# Mutations at a nanobody interface with arsenate reductase

The nanobody covers a surface of arsenate reductase from Gammaproteobacteria where nonpolar strand residues lie beside the C-terminal helix, bordered by loops and the N-terminus. The structures are computer models, and computation also decides whether a mutation strengthens binding, weakens it or leaves it unchanged.

Target sequence: METMRVLFLCTGNACRSQMAEGWARELAGDIIKIKSAGIEAHGQNTHAINVMNEVGIDISQQESIRINAEMLEWTDLLVTLCDNAEEQCPVISPHTMKLHLPLADPAKFRGTEEEVLAEFQEAREKVRQRVEYVIEQITASVKK

Starting nanobody: EVQLVESGGGLVQAGGSLRLSCVASGITSGLIMMAWYRQPPGNERDWVATIFGDNTKYADSVKGRFTVSRDNAKNTLYLQMNSLEPEDTATYYCWDRIRDIWGQGTLVTVSS

Structure prediction before any mutation:
């Protein structure tokens, strides 16, 4: 049985797309296949790992990967999570669906450790909302 | 087994309109990502439009003239074609991207 293949893309595959992969596996891993990637591979951000752990989702074993042609060929639905990823994304097949669901990069925020943590917690929830939107688009097709 | 059947094709004058239908039968899990393609005589199939939930995407050549839509209660995909041009002449196919299933096609001929 063919299963929809979803790729979450941001700039570095360190924060937003990593959290999106984690949320997507938790919420819909039994009905979709998920990958994440970046325009570059910056390695996982420790704050992203920590805030996902707070909600019971362990993303520490996920890889930080630069997007490549094999991944694009694999993808049915490409979800970009920042303007840079939308702008810098390699050319995809015209029939491949792309959703642009941007949010601010929490890693660019400057503040106290408590303020940085709060910024990442907020980003975690904003990423969840975007992943939920994607899941709703998939499941709304099956509801009568 | 899932089958897709297109209908609504025919002969139409340039500037006219047609609505194509694609009825899916044997569906148990819904139509998640569906597309329209067209094959002009003697040419390859060209992508026309894709629909995924509330999201639609169109080839540049048909933007503003064609509208893809879906009726989930009837498991039917539609293509409303307006301001038709002779270059729109083709056999039109619906495609279930996820299941990789094609319909048999419906011929649209646009005369000048």
């Amino acid at each position: 049985m063919e299963t929809m293949r979803v790729l979450f893309l941001c700039t570095g595959n360190a924060c937003r797309s990593q959290m999106a992969e984690g949320w997507a596996r938790e919420l819909a891993g039994d009905i979709i296949k998920i990958k994440s990637a970046g325009i570059e591979a910056h390695g996982q951000n420790t704050h992203a790992i920590n805030v996902m752990n707070e909600v019971g989702i362990d993303i520490s074993q996920q890889e930080s990967i630069r997007i490549n042609a094999e991944m694009l060929e694999w993808t049915d639905l490409l979800v970009t999570l920042c303007d840079n990823a939308e702008e810098q994304c390699p050319v995809i097949s015209p029939h491949t669906m792309k959703l642009h669901l941007p949010l601010a990069d929490p890693a660019k925020f400057r503040g106290t450790e408590e303020e940085v943590l709060a910024e990442f917690q907020e980003a975690r929830e904003k990423v969840r909302q975007r992943v939920e939107y994607v899941i709703e688009q998939i499941t709304a097709s099956v509801k009568k | 087994e899932v089958q897709l059947v297109e209908s609504g094709g025919g002969l139409v004058q340039a500037g006219g309109s047609l609505r194509l239908s694609c009825v899916a039968s044997g569906i148990t899990s819904g139509l998640i990502m569906m597309a329209w393609y067209r094959q002009p005589p003697g040419n390859e199939r060209d992508w026309v439009a894709t629909i995924f939930g509330d999201n639609t995407k169109y080839a540049d050549s048909v933007k503003g003239r064609f509208t893809v839509s879906r009726d989930n209660a009837k498991n039917t995909l539609y293509l409303q074609m307006n301001s038709l041009e002779p270059e729109d002449t083709a056999t039109y196919y619906c495609w279930d991207r996820i299941r990789d299933i094609w319909g048999q096609g419906t011929l649209v001929t646009v005369s000048s």

Residues are numbered sequentially along each chain, without an antibody scheme. Target M4, L77, M97, L99 and I138 form a hydrophobic patch, flanked by the P94–H95 loop, acidic E2 and D76, and helix residues Y133, Q137 and S141. Each round mutates the reference, the best design so far, which is initially the starting nanobody.

## 1. W95I and I98T

Together, the CDR3 mutations W95I and I98T are expected to hurt binding greatly. In the reference, binder W95 rests against target H95, and binder I98 against target E2, M4 and D76. The variant cannot be placed reliably. Lost aromatic and nonpolar surface may be responsible, though the two effects cannot be separated.

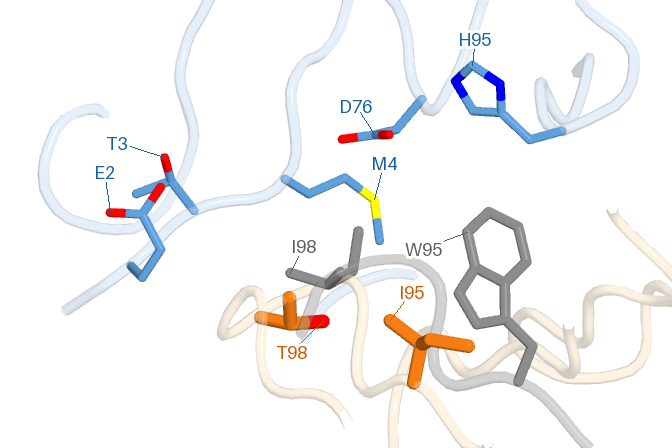
W95I and I98T near target E2, M4, D76 and H95, with old side chains gray, new ones orange and target residues blue. Throughout, dashed lines are the polar contacts of just the one model drawn; some don't hold up in repeat predictions, and the text doesn't count them.

## 2. T56V and R97M

T56V in CDR2 with R97M in CDR3 is expected to help, and both enter the reference. Binder R97 forms a salt bridge with target D76 and hydrogen bonds to target H95 and the T75 backbone; methionine simply lies against H95. Binder T56 grazes target M97, whereas valine has no lasting contact, and binder K57 now leans on target M97. Nonpolar packing may avoid the cost of stripping water from arginine, but neither mutation is tested alone.

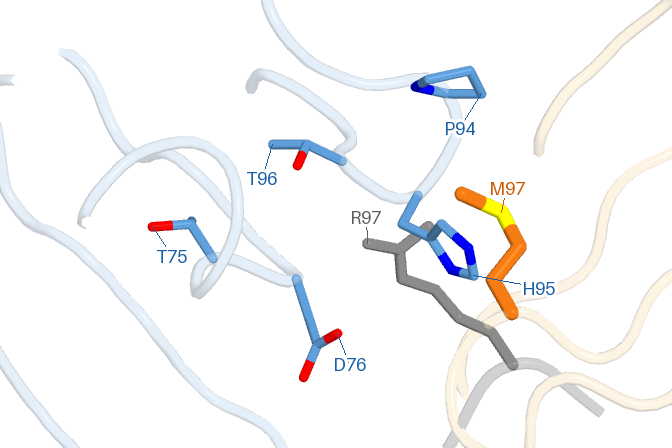
R97M beside target T75, D76 and H95.

## 3. I98K

I98K is expected to hurt substantially. Like isoleucine, the lysine touches target E2 and M4, but it trades D76 for T3 and forms no salt bridge. Binder Y37 gains packing against target H95, while binder M33 and D54 lose theirs against target M97 and Q137, respectively. Despite the nearby acids, the site seems to prefer a compact hydrophobic side chain.

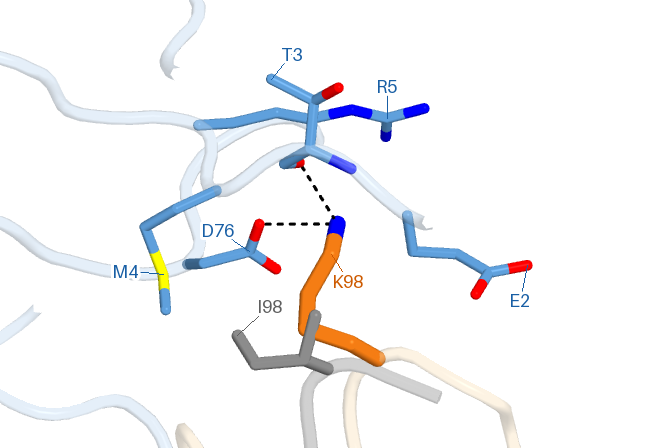
I98K among target E2, T3, M4 and D76.

## 4. W95T

On its own, W95T is expected to hurt severely. Binder W95 lies against target P94 and H95, and with threonine no dependable binding arrangement emerges. A small polar side chain probably cannot cover the proline and histidine rings as the broad indole does.

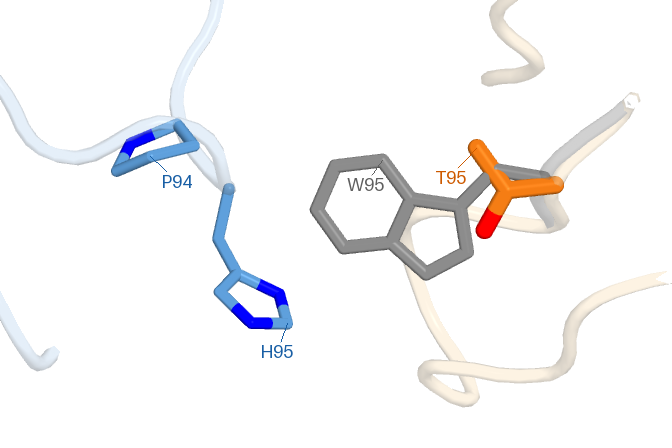
W95T superimposed on the reference pose, near target P94 and H95.

## 5. I32F and F52L

Combining I32F in CDR1 with F52L in CDR2 is expected to hurt greatly. Binder I32 contacts target M4, S141 and V142, while binder F52 spans target M4, L77, M97, Q137 and I138. The variant's placement is uncertain. Crowding at the helix or underfilling of the hydrophobic patch could each contribute.

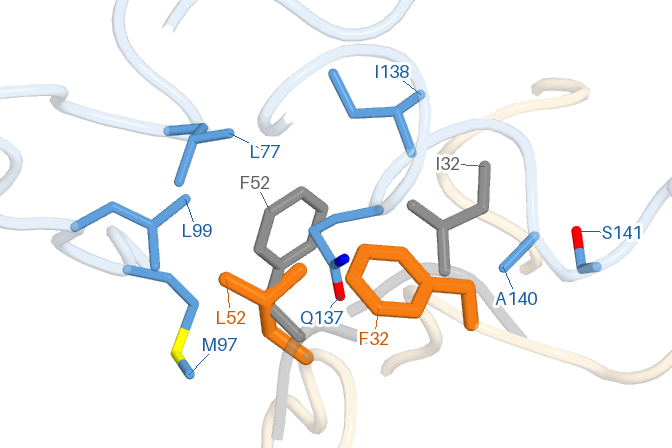
I32F and F52L with target L77, M97, Q137, I138 and S141.

## 6. T50I

The CDR2 mutation T50I is expected to hurt badly. Binder T50 sits against target M97, a seemingly suitable partner for isoleucine, yet the variant finds no convincing fit. The space may be too tight, or the threonine hydroxyl may matter.

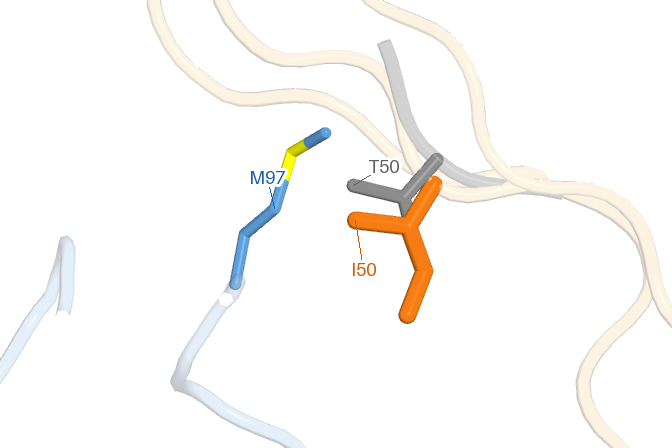
T50I overlaid on the reference pose beside target M97.

## 7. T50P and F52Y

T50P and F52Y are jointly expected to hurt by a wide margin. Both original residues touch target M97, with binder F52 reaching across the surrounding patch, and no reliable complex is obtained after their replacement. Proline may distort the binder's strand, and tyrosine may push a hydroxyl into nonpolar surroundings.

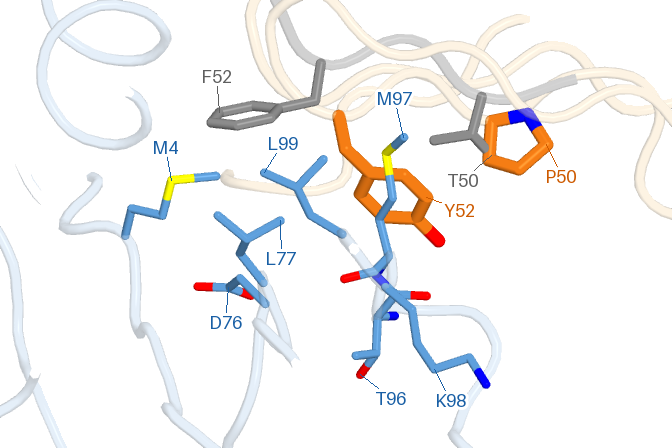
T50P and F52Y placed on the reference pose, with target M4, L77, M97 and L99.

## 8. R99K

R99K in CDR3 is expected to hurt greatly, even though it preserves charge. Binder R99 has no persistent target partner, yet the lysine variant lacks a well-defined position on the target. The contacts do not explain this result.

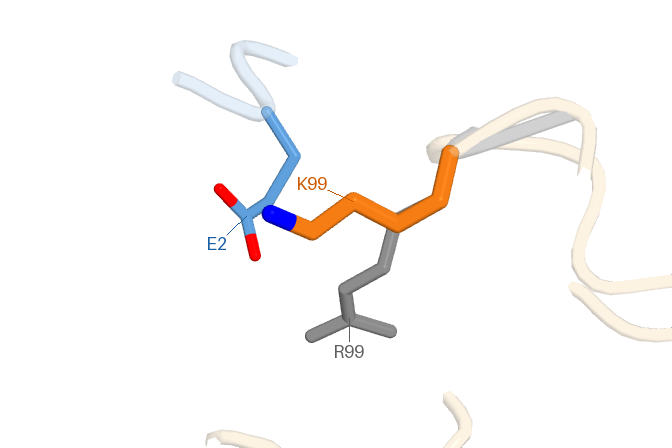
R99K superimposed on the reference pose near target E2.

## 9. W95Q and I98F

Pairing W95Q with I98F is expected to hurt severely. In the reference, binder W95 covers target P94 and H95, and binder I98 meets target E2, M4 and D76; the new contacts cannot be assigned. Losing the indole may suffice, as round 4 suggests, though phenylalanine could also fit poorly.

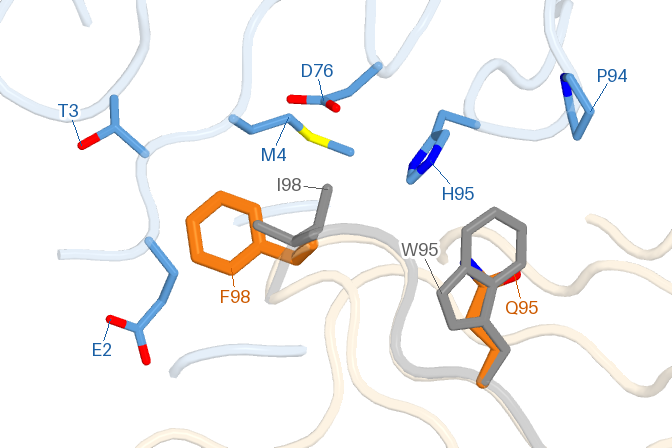
W95Q and I98F overlaid on the reference pose, with target E2, M4, D76, P94 and H95.

## 10. F52L and G53N

The adjacent mutations F52L and G53N are expected to hurt substantially. Binder F52 occupies the hydrophobic patch, and binder G53 just brushes target Q137 and S141. No trustworthy pose results. Leucine offers less surface than the ring, and there may be little room for a side chain in place of glycine.

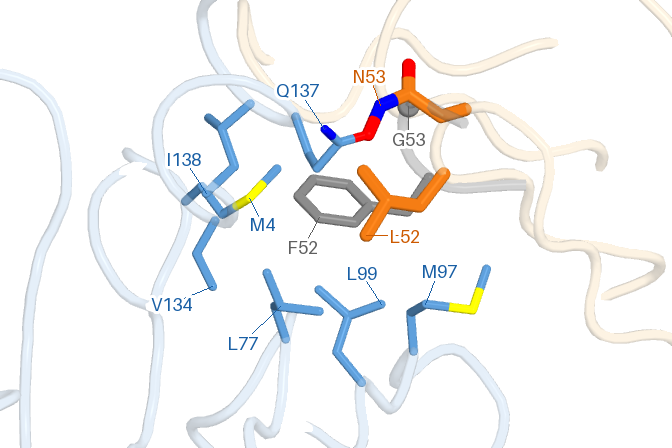
F52L and G53N facing target M4, L77, M97, Q137 and I138.

## 11. S29Q and K57E

S29Q in CDR1 plus K57E in CDR2 is expected to hurt greatly. Binder S29 only skims target V142, whereas binder K57 lies on target M97 and hydrogen-bonds to the target K98 backbone. The variant's orientation is unresolved. Glutamate cannot donate a hydrogen bond as lysine does, a plausible cause, but S29Q may contribute.

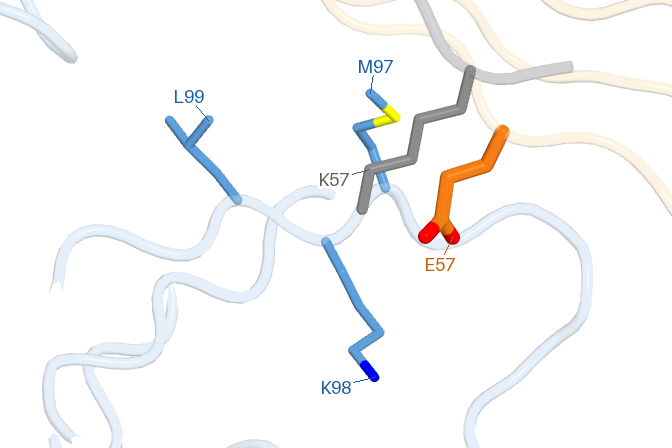
K57E alongside target M97, K98 and L99.

## 12. F52A and N55Q

F52A with N55Q is expected to hurt badly. Binder F52 covers the patch, while binder N55 touches target L99 and hydrogen-bonds to target Y133. The variant has no credible placement. Alanine probably leaves a cavity, and the longer glutamine may misplace its amide.

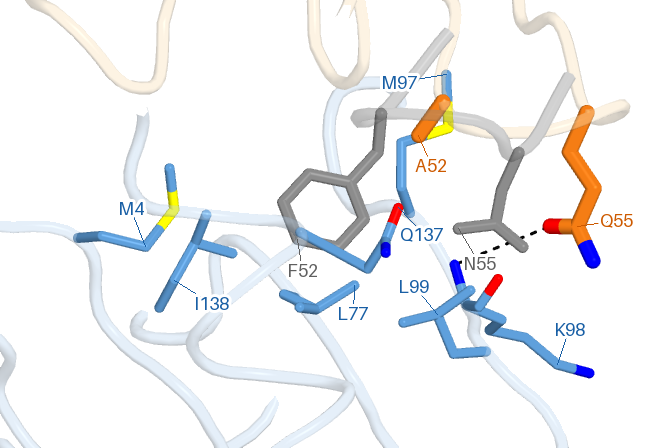
F52A and N55Q near target M4, L77, M97, L99 and Q137.

## 13. S29D and D54E

S29D and D54E are expected to help, and they join T56V and R97M in the reference. Binder position 29 exchanges a marginal contact with target V142 for packing against target M1. In CDR2, E54 keeps aspartate's packing and backbone hydrogen bond with target Q137 and adds a hydrogen bond to target Y133, plausibly through its longer reach. Binder Y37 also gains packing against target H95. Either mutation could account for the improvement.

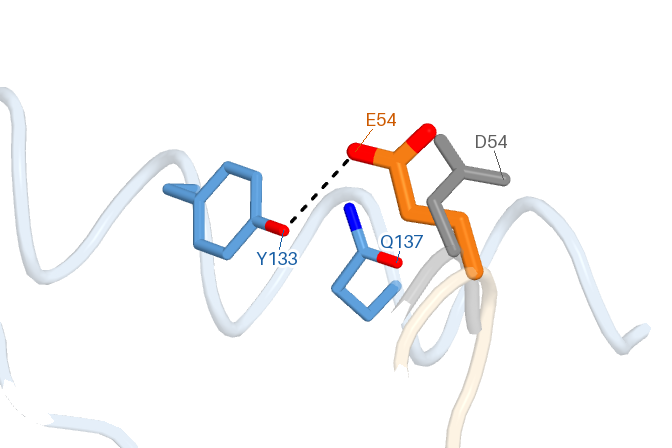
D54E beside target Y133 and Q137.

## 14. I32V and G53Q

I32V and G53Q are expected to hurt greatly relative to the new reference. There, binder I32 contacts target I138, and binder G53 lightly touches target Q137 and S141. The variant cannot be positioned with confidence. Valine may fall short of the helix, while glutamine may crowd it or strain CDR2.

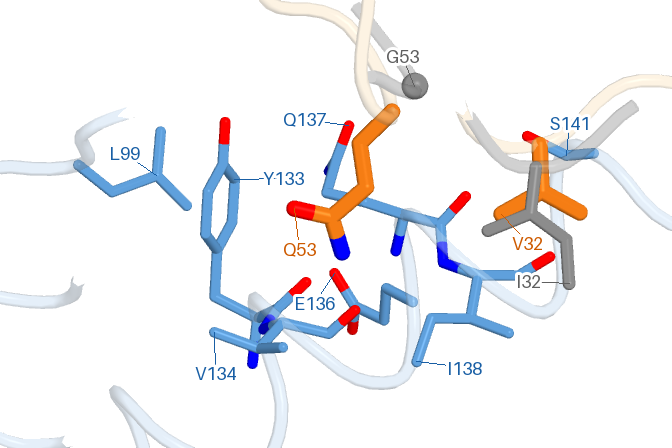
I32V and G53Q placed on the reference pose, with target Y133, Q137, I138 and S141.

## 15. F52L and I98F

The combination of F52L and I98F is expected to hurt substantially. Binder L52 retains target M4, L77, M97 and Q137 but loses L99 and I138. Binder F98 keeps target E2 and T3 but loses M4 and D76, while binder M33 picks up target M4. Both mutations appear to thin the hydrophobic coverage, although their shares of the effect are unknown.

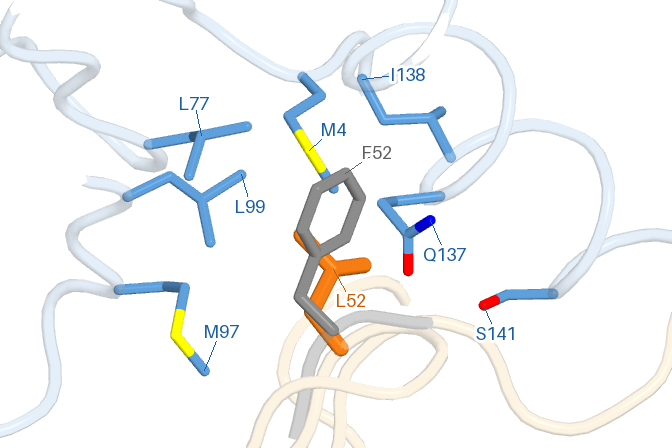
F52L among target M4, L77, M97, L99, Q137 and I138.

## 16. R99S

R99S is expected to hurt severely. Arginine and serine alike make only glancing contact with target M1. Elsewhere, binder M33 gains contact with target M4, and binder N55 a hydrogen bond to target Q137. These changes do not account for the loss; together with round 8, the result suggests an indirect role for arginine, perhaps in shaping CDR3.

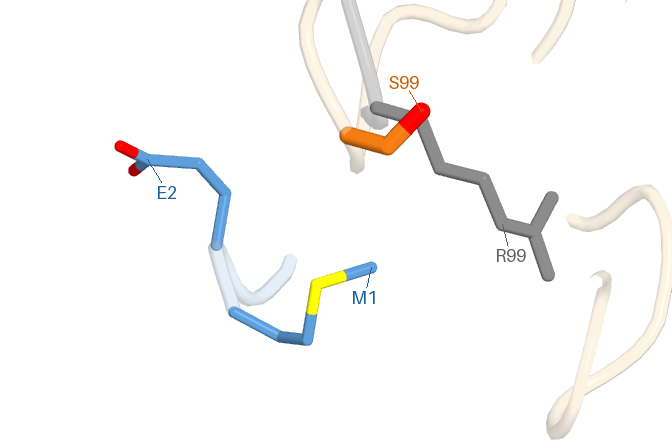
R99S near target M1 and E2.

## 17. E54D and M97R

Restoring two starting residues through E54D and M97R is expected to hurt. Binder D54 keeps the backbone hydrogen bond with target Q137 but loses the packing there and the bond to target Y133. Binder R97 recovers its salt bridge to target D76 and its bonds to target T75 and H95, and binder N55 and N72 gain contacts on the helix. However, target H95 loses its hydrogen bond with binder Y37 and its packing with binder W95. The added contacts apparently do not repay these losses.

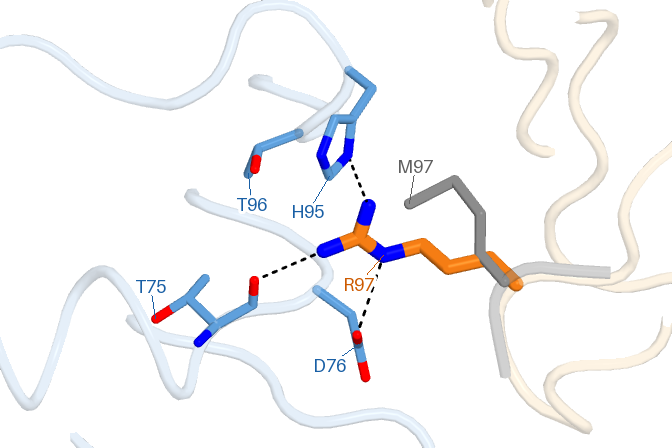
Binder M97R beside target T75, D76 and H95.

## 18. K57Q

K57Q is expected to help and is carried forward. Both side chains lie against target M97, but lysine hydrogen-bonds to the target backbone at P94 and T96, and glutamine at T96 and K98. A neutral amide can both donate and accept hydrogen bonds, which may suit this exposed backbone better than lysine or the glutamate of round 11.

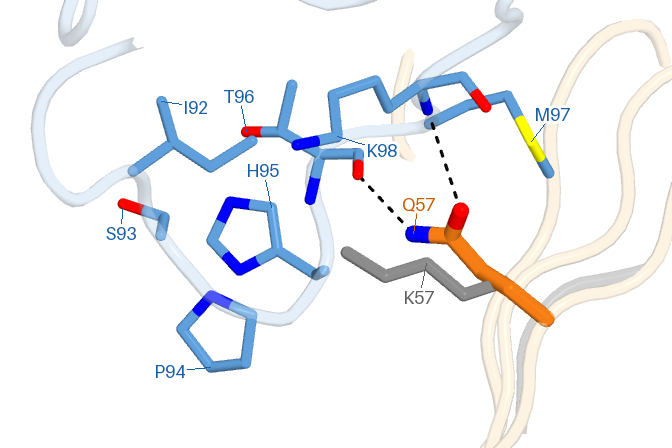
K57Q along target P94, T96, M97 and K98.

## The final design and what the target favors

The best design carries S29D, D54E, T56V, K57Q and R97M. It is predicted to bind far better than the starting nanobody, with a confidently modelled interface.

Final sequence: EVQLVESGGGLVQAGGSLRLSCVASGITDGLIMMAWYRQPPGNERDWVATIFGENVQYADSVKGRFTVSRDNAKNTLYLQMNSLEPEDTATYYCWDMIRDIWGQGTLVTVSS

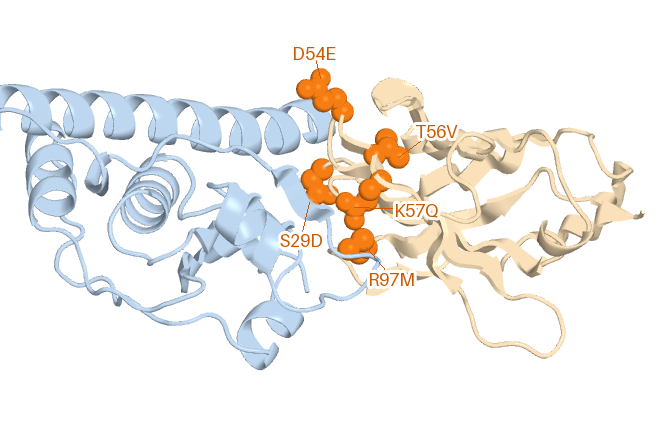
The whole final complex, with the target pale blue, the binder pale orange and side chains that differ from the start as orange spheres.

The predictions favor a nonpolar center: binder F52 on the patch around target L77, M97 and I138, aliphatic binder I98 beside target M4, and binder W95, Y37, W47 and M97 around target H95. At the rim they favor hydrogen-bonding groups, with binder Q57 on the backbone of target T96 and K98, binder E54 and N55 on target Y133, and binder R70 on target S141.

They disfavor, in the binder, a small replacement for W95, lysine at 98, isoleucine at 50 and replacement of R99, despite its scant contact. They also favor keeping binder I32, F52 and G53 and avoiding glutamate at 57 and arginine at 97, although that evidence comes only from paired mutations.